Editing a minibinder against a protein tyrosine phosphatase

Target sequence: MTHPTWELPVESGALILTPCPGTKEISLLKSLQQLKAQGATAVVTAINEEEMASKGVEQLGELVQELGMKWFHIVIEDDEAPDATFMAKWEASQSELHEAIANGDKVVMHCMGGSGRTGLLAAHLLLERGWELEDIIRDVQALRPGAFTKQPQIDYIHAFVSK

Starting minibinder, 79 residues: MSEEDKEDDAEYLYDVAGPLKYFLEAIEKVKNAGGGEEGKKARKDLKRQLKYLLQQIRNYIEFRKEAKEREKERKKENQ

The predicted pose of the binder on its target:
């Protein structure tokens, strides 16, 4: 039994798009051990504390750190566009995420299902690395077809690049 | 398979359709681009789209393996 993952290569590193560790018939610890073994050095969690409690994964951040990975808790509310709180947390974290990619490491990005909010996380990092939005949507959707399918999220990402 | 597994099976299989479409489109771009810089970009993209398709196929195969193991465990519990 393995935790399902989708890797999107980014230069020498990669993004690992995945559903919430501990929710796919593999324990939270084993899921995180698998992610580390795949080359992850950072985990970005987009689910809020209530969602984590509802799935019994409150210890996710602690376990990520115990396994020697960096944990970034950057919430996007379900089926919503990112807000100002998201942007503040993203800005505080972004240099370490880009450093991981530059080092050839992998960055795990997850929400609950690993598609909608996860796609928005991926888009932010990829835009900052110079990808065109059209290529981001195509490539992320090839791995996670549910990405960029909720209207507030579609509107957000198009408005973001139109600035 | 359980009802949940049947729904997940359909979803995994449907998820192969997108990368298959993009892979086929990437082939056409290589055919139409010729040589030069545009041809190099098209070939690089083709390899990238193939990697995505392969991951979806692998994840579907893994799901099928796990669904078979779940069915075997259910049969053991009912005996």
């Amino acid at each position: 039994m393995t935790h399902p993952t989708w890797e999107l290569p980014v230069e020498s590193g990669a993004l690992i798009l995945t559903p919430c560790p501990g929710t796919k018939e593999i324990s939270l610890l084993k899921s995180l051990q698998q992610l580390k073994a795949q080359g992850a050095t950072a985990v970005v969690t987009a689910i809020n504390e209530e969602e984590m409690a509802s799935k019994g994964v409150e210890q996710l951040g602690e376990l990520v750190q115990e396994l020697g990975m960096k944990w970034f808790h950057i919430v996007i509310e379900d089926d919503e566009a990112p807000d100002a709180t998201f942007m503040a947390k993203w800005e505080a974290s972004q240099s370490e995420l880009h450093e991981a990619i530059a080092n050839g490491d992998k960055v795990v990005m997850h929400c609950m299902g690993g598609s909608g909010r996860t796609g928005l996380l991926a888009a932010h990092l990829l835009l900052e690395r110079g990808w065109e939005l059209e290529d981001i949507i195509r490539d992320v959707q090839a791995l996670r077809p549910g990405a960029f399918t909720k209207q507030p999220q579609i509107d957000y990402i198009h408005a973001f690049v139109s600035k | 398979m359980s009802e949940e597994d049947k729904e997940d099976d359909a979803e995994y299989l449907y998820d192969v359709a997108g990368p298959l479409k993009y892979f086929l489109e990437a082939i056409e771009k290589v055919k139409n681009a010729g040589g030069g810089e545009e041809g190099k970009k098209a070939r690089k993209d083709l390899k990238r789209q193939l990697k995505y398709l392969l991951q979806q196929i692998r994840n579907y195969i893994e799901f099928r393996k796990e669904a078979k193991e779940r069915e075997k465990e259910r049969k053991k519990e009912n005996q």

The site combines a target helix running through Asp135, Arg138, Asp139 and Ala142, the following loop with Pro145, and the N-terminal stretch from Met1 to Pro9, with Glu25 nearby. Two binder helices face it, and every edit is to the binder. All structures and outcomes here are a structural model's predictions, unverified by experiment. Each mutant is built on, and compared with, the best design so far.

Q: How does the starting design respond to p.Tyr22Met with p.Glu66Leu?

A: Computed binding goes down sharply. In the first binder helix, Tyr22 rests against target Arg138 and Ala142. In the second, Glu66 touches target Met1 and hydrogen-bonds to the Thr2 backbone. Methionine lacks the broad ring and leucine cannot make that bond, so either loss could matter. The mutant cannot be reliably placed on the target.

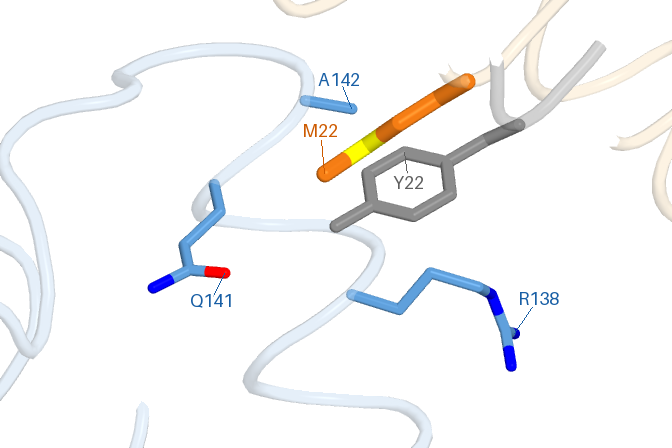
The p.Tyr22Met edit, with the old side chain gray, the new one orange, and target Arg138, Gln141 and Ala142 blue. Dashes in these pictures mark polar contacts in a single prediction; some don't hold up in repeat predictions, and the text doesn't count them.

Q: What follows from p.Pro19Tyr with p.Glu62Gln?

A: The pair is strongly disfavored by the calculation. Binder Pro19, in the first helix, sits against target Ala142, while Glu62, in the second, only grazes target Thr2. A bulky tyrosine may not fit where proline does, but no dependable binding arrangement emerges to confirm this.

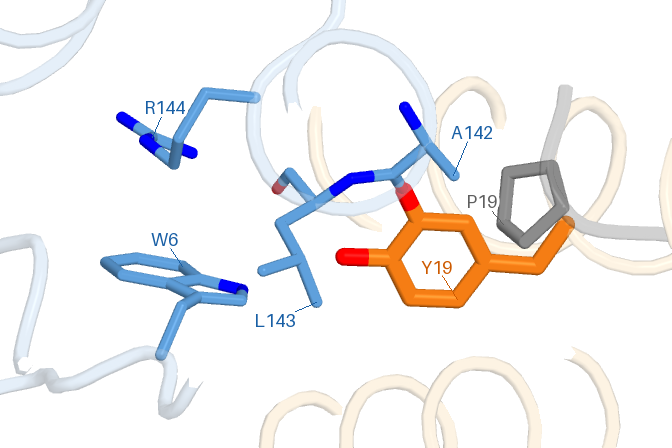
The p.Pro19Tyr edit near target Trp6, Ala142, Leu143 and Arg144.

Q: What about p.Asp15Ser with p.Arg70Tyr?

A: This mutant is far inferior by the score. Binder Asp15, in the first helix, contacts target Pro145, and Arg70, late in the second, forms a salt bridge with target Glu25. Serine offers less surface and tyrosine has no positive charge. Both are plausible costs, though the mutant's placement is too uncertain to assess them.

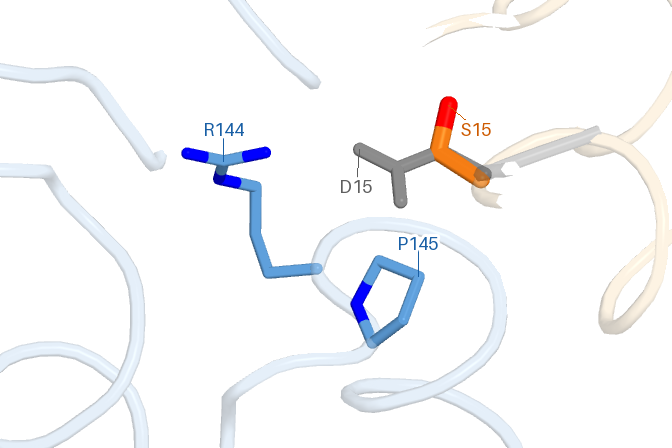
The p.Asp15Ser edit, overlaid on the earlier design's pose, near target Arg144 and Pro145.

Q: How do p.Gln55His and p.Arg70Asn fare together?

A: They are expected to reduce affinity greatly, and the model finds no convincing complex. Binder Gln55, in the second helix, lies against target Glu7 and hydrogen-bonds to its backbone. A rigid histidine ring may miss that geometry, while the short, neutral Asn70 cannot reproduce the salt bridge to target Glu25.

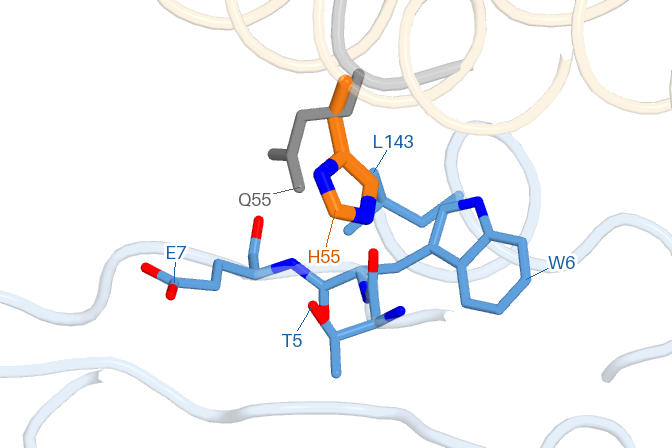
The p.Gln55His edit, overlaid on the earlier design's pose, beside target Trp6 and Glu7.

Q: What is the effect of p.Asp15Asn with p.Glu66Met?

A: Computed binding goes up, and both edits are carried forward. Binder Asn15 keeps the contact with target Pro145, offering a similar shape without the charge. Met66 still touches target Met1 but gives up the hydrogen bond to the Thr2 backbone. These contacts do not explain the gain, and neither edit can be credited alone.

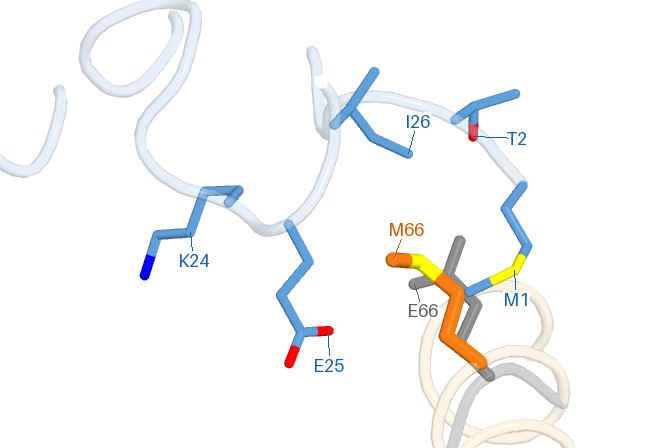
The p.Glu66Met edit near target Met1, Thr2 and Glu25.

Q: Where do p.Asp45Glu and p.Glu62Gln lead?

A: The calculation heavily disfavors them. Binder Asp45, in the second helix, forms a salt bridge with target Arg138. The longer glutamate keeps it but also comes close to the negative target Asp139, so repulsion may contribute. Gln62 stays at the fringe, by target Met1 and Thr2. A new contact between binder Tyr52 and target Leu8 does not compensate.

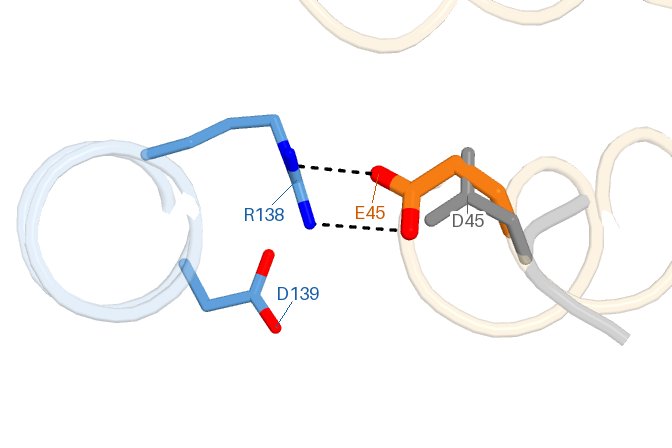
The p.Asp45Glu edit beside target Arg138 and Asp139.

Q: What happens with p.Asp45Glu and p.Gln55Arg?

A: A large fall in affinity is predicted, with no trustworthy placement on the target. Binder Gln55 contacts target Trp6 and Glu7 and bonds to the latter's backbone. Arginine might seem a good partner for Glu7, but its length could spoil that bond. Glu45 has now appeared in two poor mutants, which casts suspicion on it without isolating it.

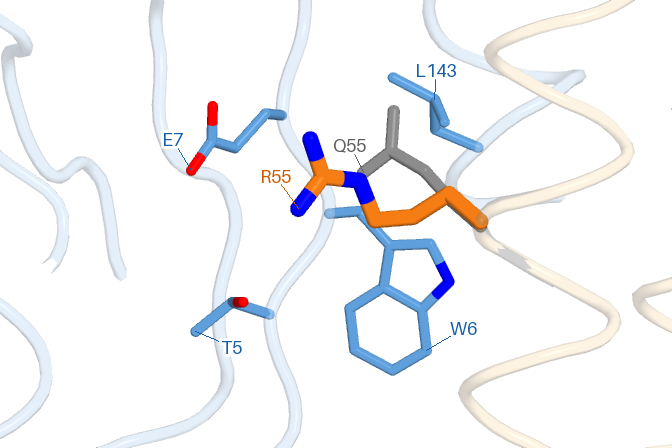
The p.Gln55Arg edit, overlaid on the earlier design's pose, beside target Trp6 and Glu7.

Q: How does p.Gln49Phe with p.Glu62Ala compare?

A: It is about level by the score and is not kept. In the second binder helix, Phe49 trades glutamine's hydrogen bond to target Asp139 for contact with target Arg138 and Ala142. Meanwhile, binder Tyr22 loses touch with Ala142, so gains and losses may cancel. Ala62, like the glutamate before it, hardly reaches the target.

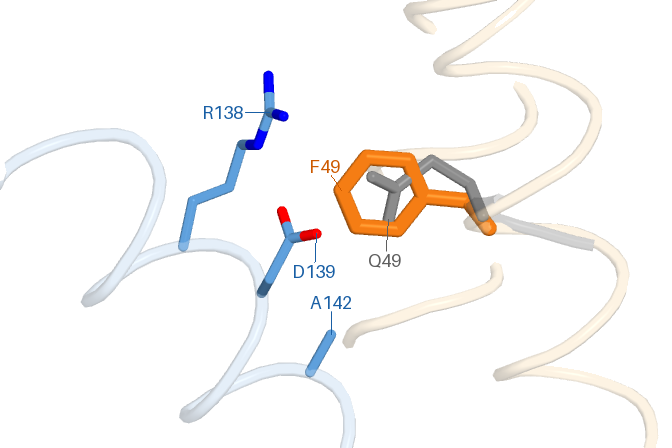
The p.Gln49Phe edit near target Arg138, Asp139 and Ala142.

Q: What comes of p.Pro19Ser with p.Met66Glu?

A: These edits are expected to enhance affinity, and both join Asn15 in the best design so far. Restored binder Glu66 touches target Met1 and hydrogen-bonds to both the backbone and side chain of Thr2. Ser19 only brushes target Ala142, but binder Tyr22 gains contact and a hydrogen bond with target Gln141. Serine also suits a helix better than proline, which lacks a backbone amide hydrogen. Either edit could be responsible, and the gain comes despite binder Glu4 approaching the like-charged target Glu25.

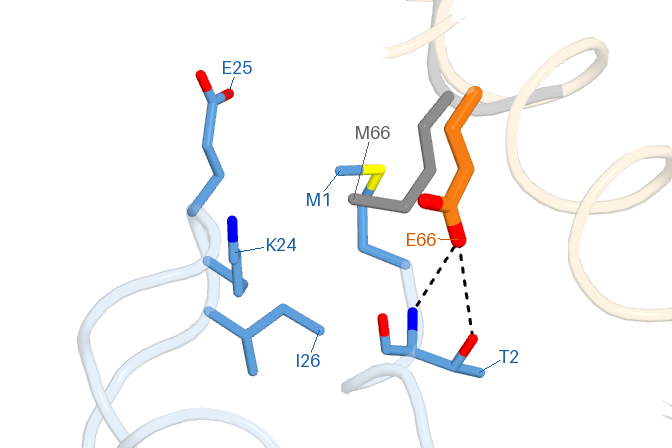
The p.Met66Glu edit near target Met1, Thr2 and Glu25.

Q: What do p.Gln49Leu and p.Glu62Gln do?

A: The calculation favors this mutant, which becomes the best design so far. Binder Leu49 gives up the hydrogen bond to target Asp139 and lies against target Arg138, whose long hydrocarbon stem can suit a nonpolar neighbor. Binder Asp45 also gains contact with Arg138, and Lys29 is no longer close to its positive charge. Gln62 still just skims target Thr2. The contacts point toward Leu49, though the edits are not separated.

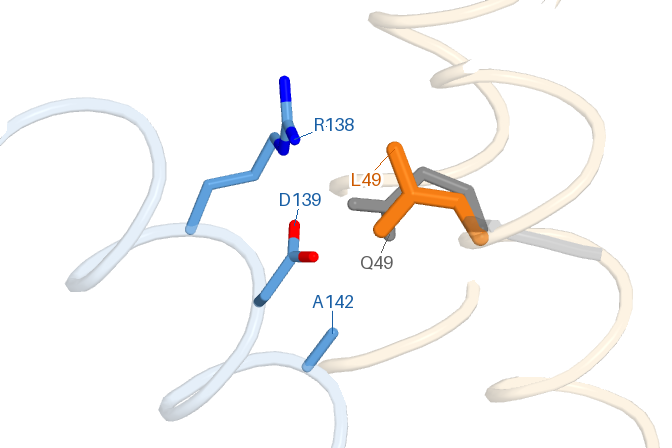
The p.Gln49Leu edit near target Arg138, Asp139 and Ala142.

Q: What is the outcome of p.Tyr52Val with p.Arg70Val?

A: Computed binding drops steeply. Binder Tyr52, in the second helix, spans target Leu8, Asp139, Ala142 and Leu143 and hydrogen-bonds to Asp139. The small valine reaches only Ala142 and Leu143, and Val70 loses arginine's contact with target Glu25. Binder Arg48 also loses its bond to the target Pro9 backbone and, along with Lys29, nears target Arg138. Lost packing and added repulsion probably both contribute.

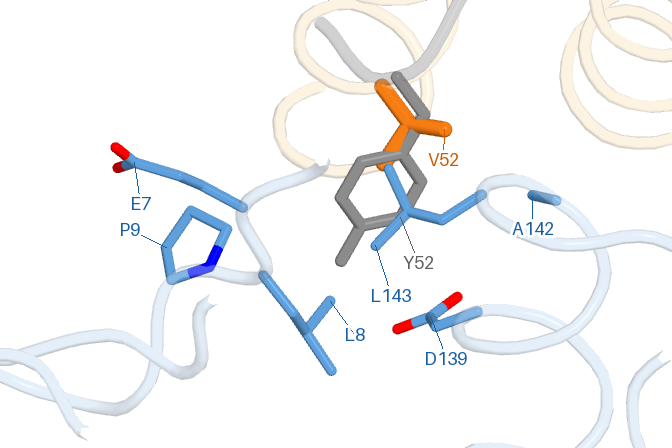
The p.Tyr52Val edit among target Leu8, Asp139, Ala142 and Leu143.

Q: And p.Asn15Arg with p.Leu49Met?

A: Predicted affinity is essentially unchanged, so Asn15 and Leu49 stay. Binder Arg15 retains target Pro145 and adds Trp6, but approaches the positive Arg144. Met49 touches target Asp139 as well as Arg138, while binder Lys29 again lies near Arg138. The extra contact may be offset by these like-charge encounters.

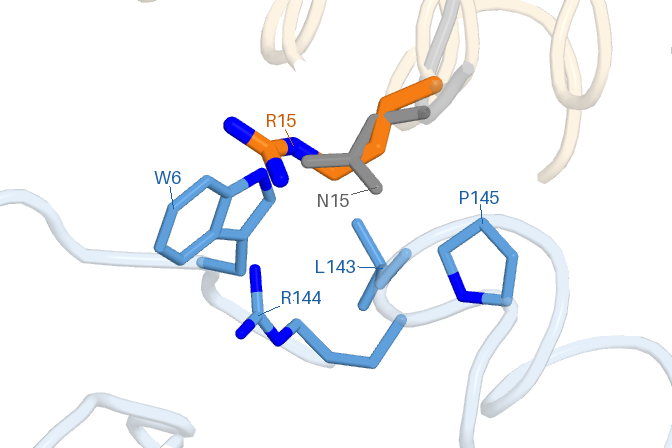
The p.Asn15Arg edit near target Trp6, Arg144 and Pro145.

Q: What does the model make of p.Lys41Arg with p.Glu66Asp?

A: It neither favors nor disfavors them, and they are not adopted. In the second binder helix, Arg41 preserves lysine's salt bridge to target Asp135 without its closeness to Arg138. The shorter Asp66 keeps target Met1 and the Thr2 backbone bond but loses the side-chain bond. Both edits conserve charge, which may explain the tolerance. A new salt bridge between binder Asp8 and target Lys24 brings no net gain.

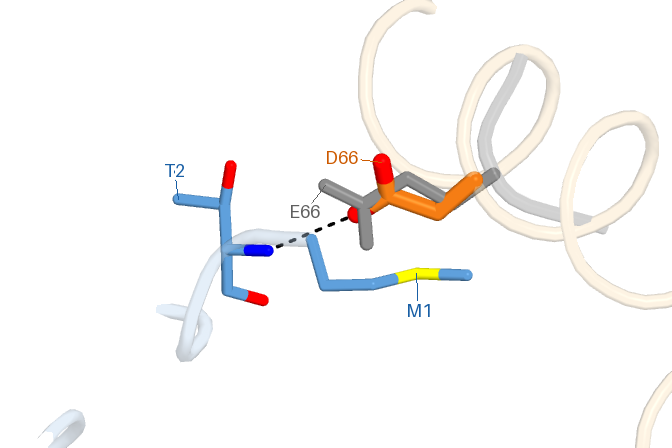
The p.Glu66Asp edit beside target Met1 and Thr2.

Q: How does p.Ser19Leu with p.Tyr52Trp turn out?

A: By the score it is greatly inferior, and its position on the target is unresolved. Binder Ser19 and Tyr52 both border target Ala142, so enlarging both may crowd that patch. Tryptophan also lacks the hydroxyl with which tyrosine can bond to target Asp139.

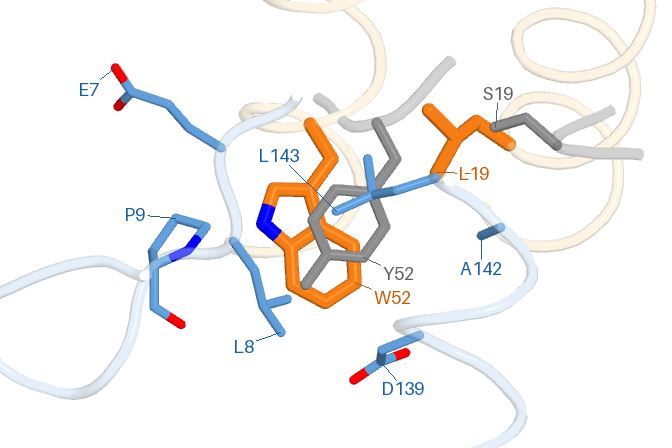
The p.Tyr52Trp and p.Ser19Leu edits near target Leu8, Asp139, Ala142 and Leu143.

Q: What results from p.Ser19Ala with p.Leu49Met?

A: Computed binding holds roughly steady, and neither edit is kept. Binder Ala19 meets target Ala142 as lightly as serine does, suggesting the hydroxyl is dispensable. Met49 again reaches target Arg138 and Asp139. Binder Tyr52 gains contact with target Pro9, while Lys29 returns near Arg138, perhaps cancelling the benefit.

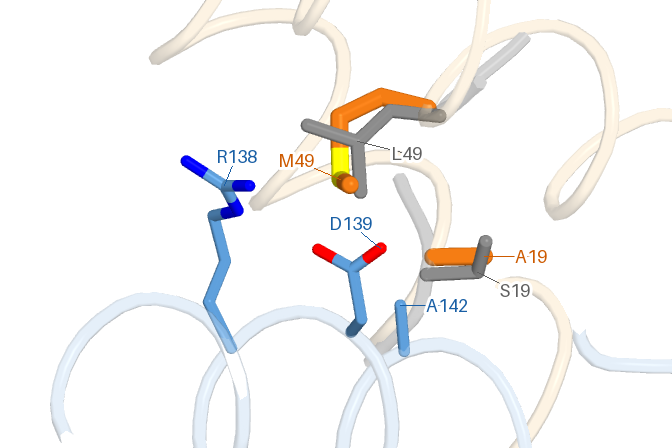
The p.Leu49Met and p.Ser19Ala edits near target Arg138, Asp139 and Ala142.

Q: What is predicted for p.Asp45Gln with p.Leu49Lys?

A: The pair is expected to reduce affinity severely. Binder Asp45 and Leu49 both lie against target Arg138. Glutamine removes the salt bridge, and lysine puts a positive charge where a nonpolar side chain met that arginine. Together they may make the patch repulsive, though no credible complex is available to show it.

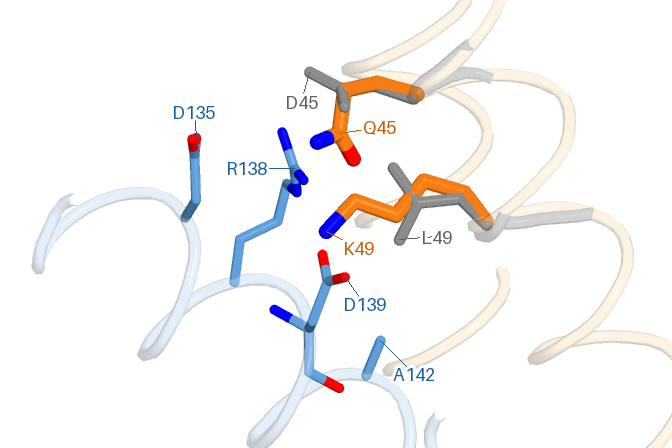
The p.Leu49Lys and p.Asp45Gln edits, overlaid on the earlier design's pose, near target Asp135, Arg138 and Asp139.

The best design overall carries p.Asp15Asn, p.Pro19Ser, p.Gln49Leu and p.Glu62Gln, with Glu66 restored. It is far superior to the start by the score, and its interface is predicted with confidence.

Final sequence: MSEEDKEDDAEYLYNVAGSLKYFLEAIEKVKNAGGGEEGKKARKDLKRLLKYLLQQIRNYIQFRKEAKEREKERKKENQ

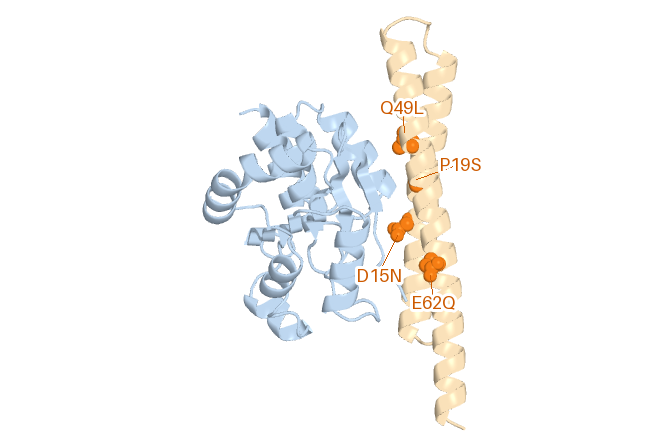
The whole final complex, with the target pale blue, the binder pale orange, and side chains that differ from the start as orange spheres.

The predictions favor a binder that surrounds target Arg138 with a short acid at position 45, a nonpolar side chain such as leucine or methionine at 49, and tyrosine at 22. They also favor tyrosine at 52, spanning target Leu8, Asp139, Ala142 and Leu143. Binder Arg48, Gln55, Gln56 and Asn59 supply hydrogen bonds to the target backbone, although only Gln55 is tested. Toward the edges, the favored choices are a positive residue at 41 for target Asp135, asparagine or arginine at 15 for Pro145, a small residue at 19 for Ala142, an acid at 66 for Thr2, and arginine at 70 for Glu25. Position 62 appears tolerant.

Because the edits come in pairs, the cautions are inferences. The predictions argue against bulk at 19, lengthening or neutralizing Asp45, placing lysine at 49 beside target Arg138, and replacing Tyr22, Tyr52, Gln55 or Arg70 with the side chains tried here.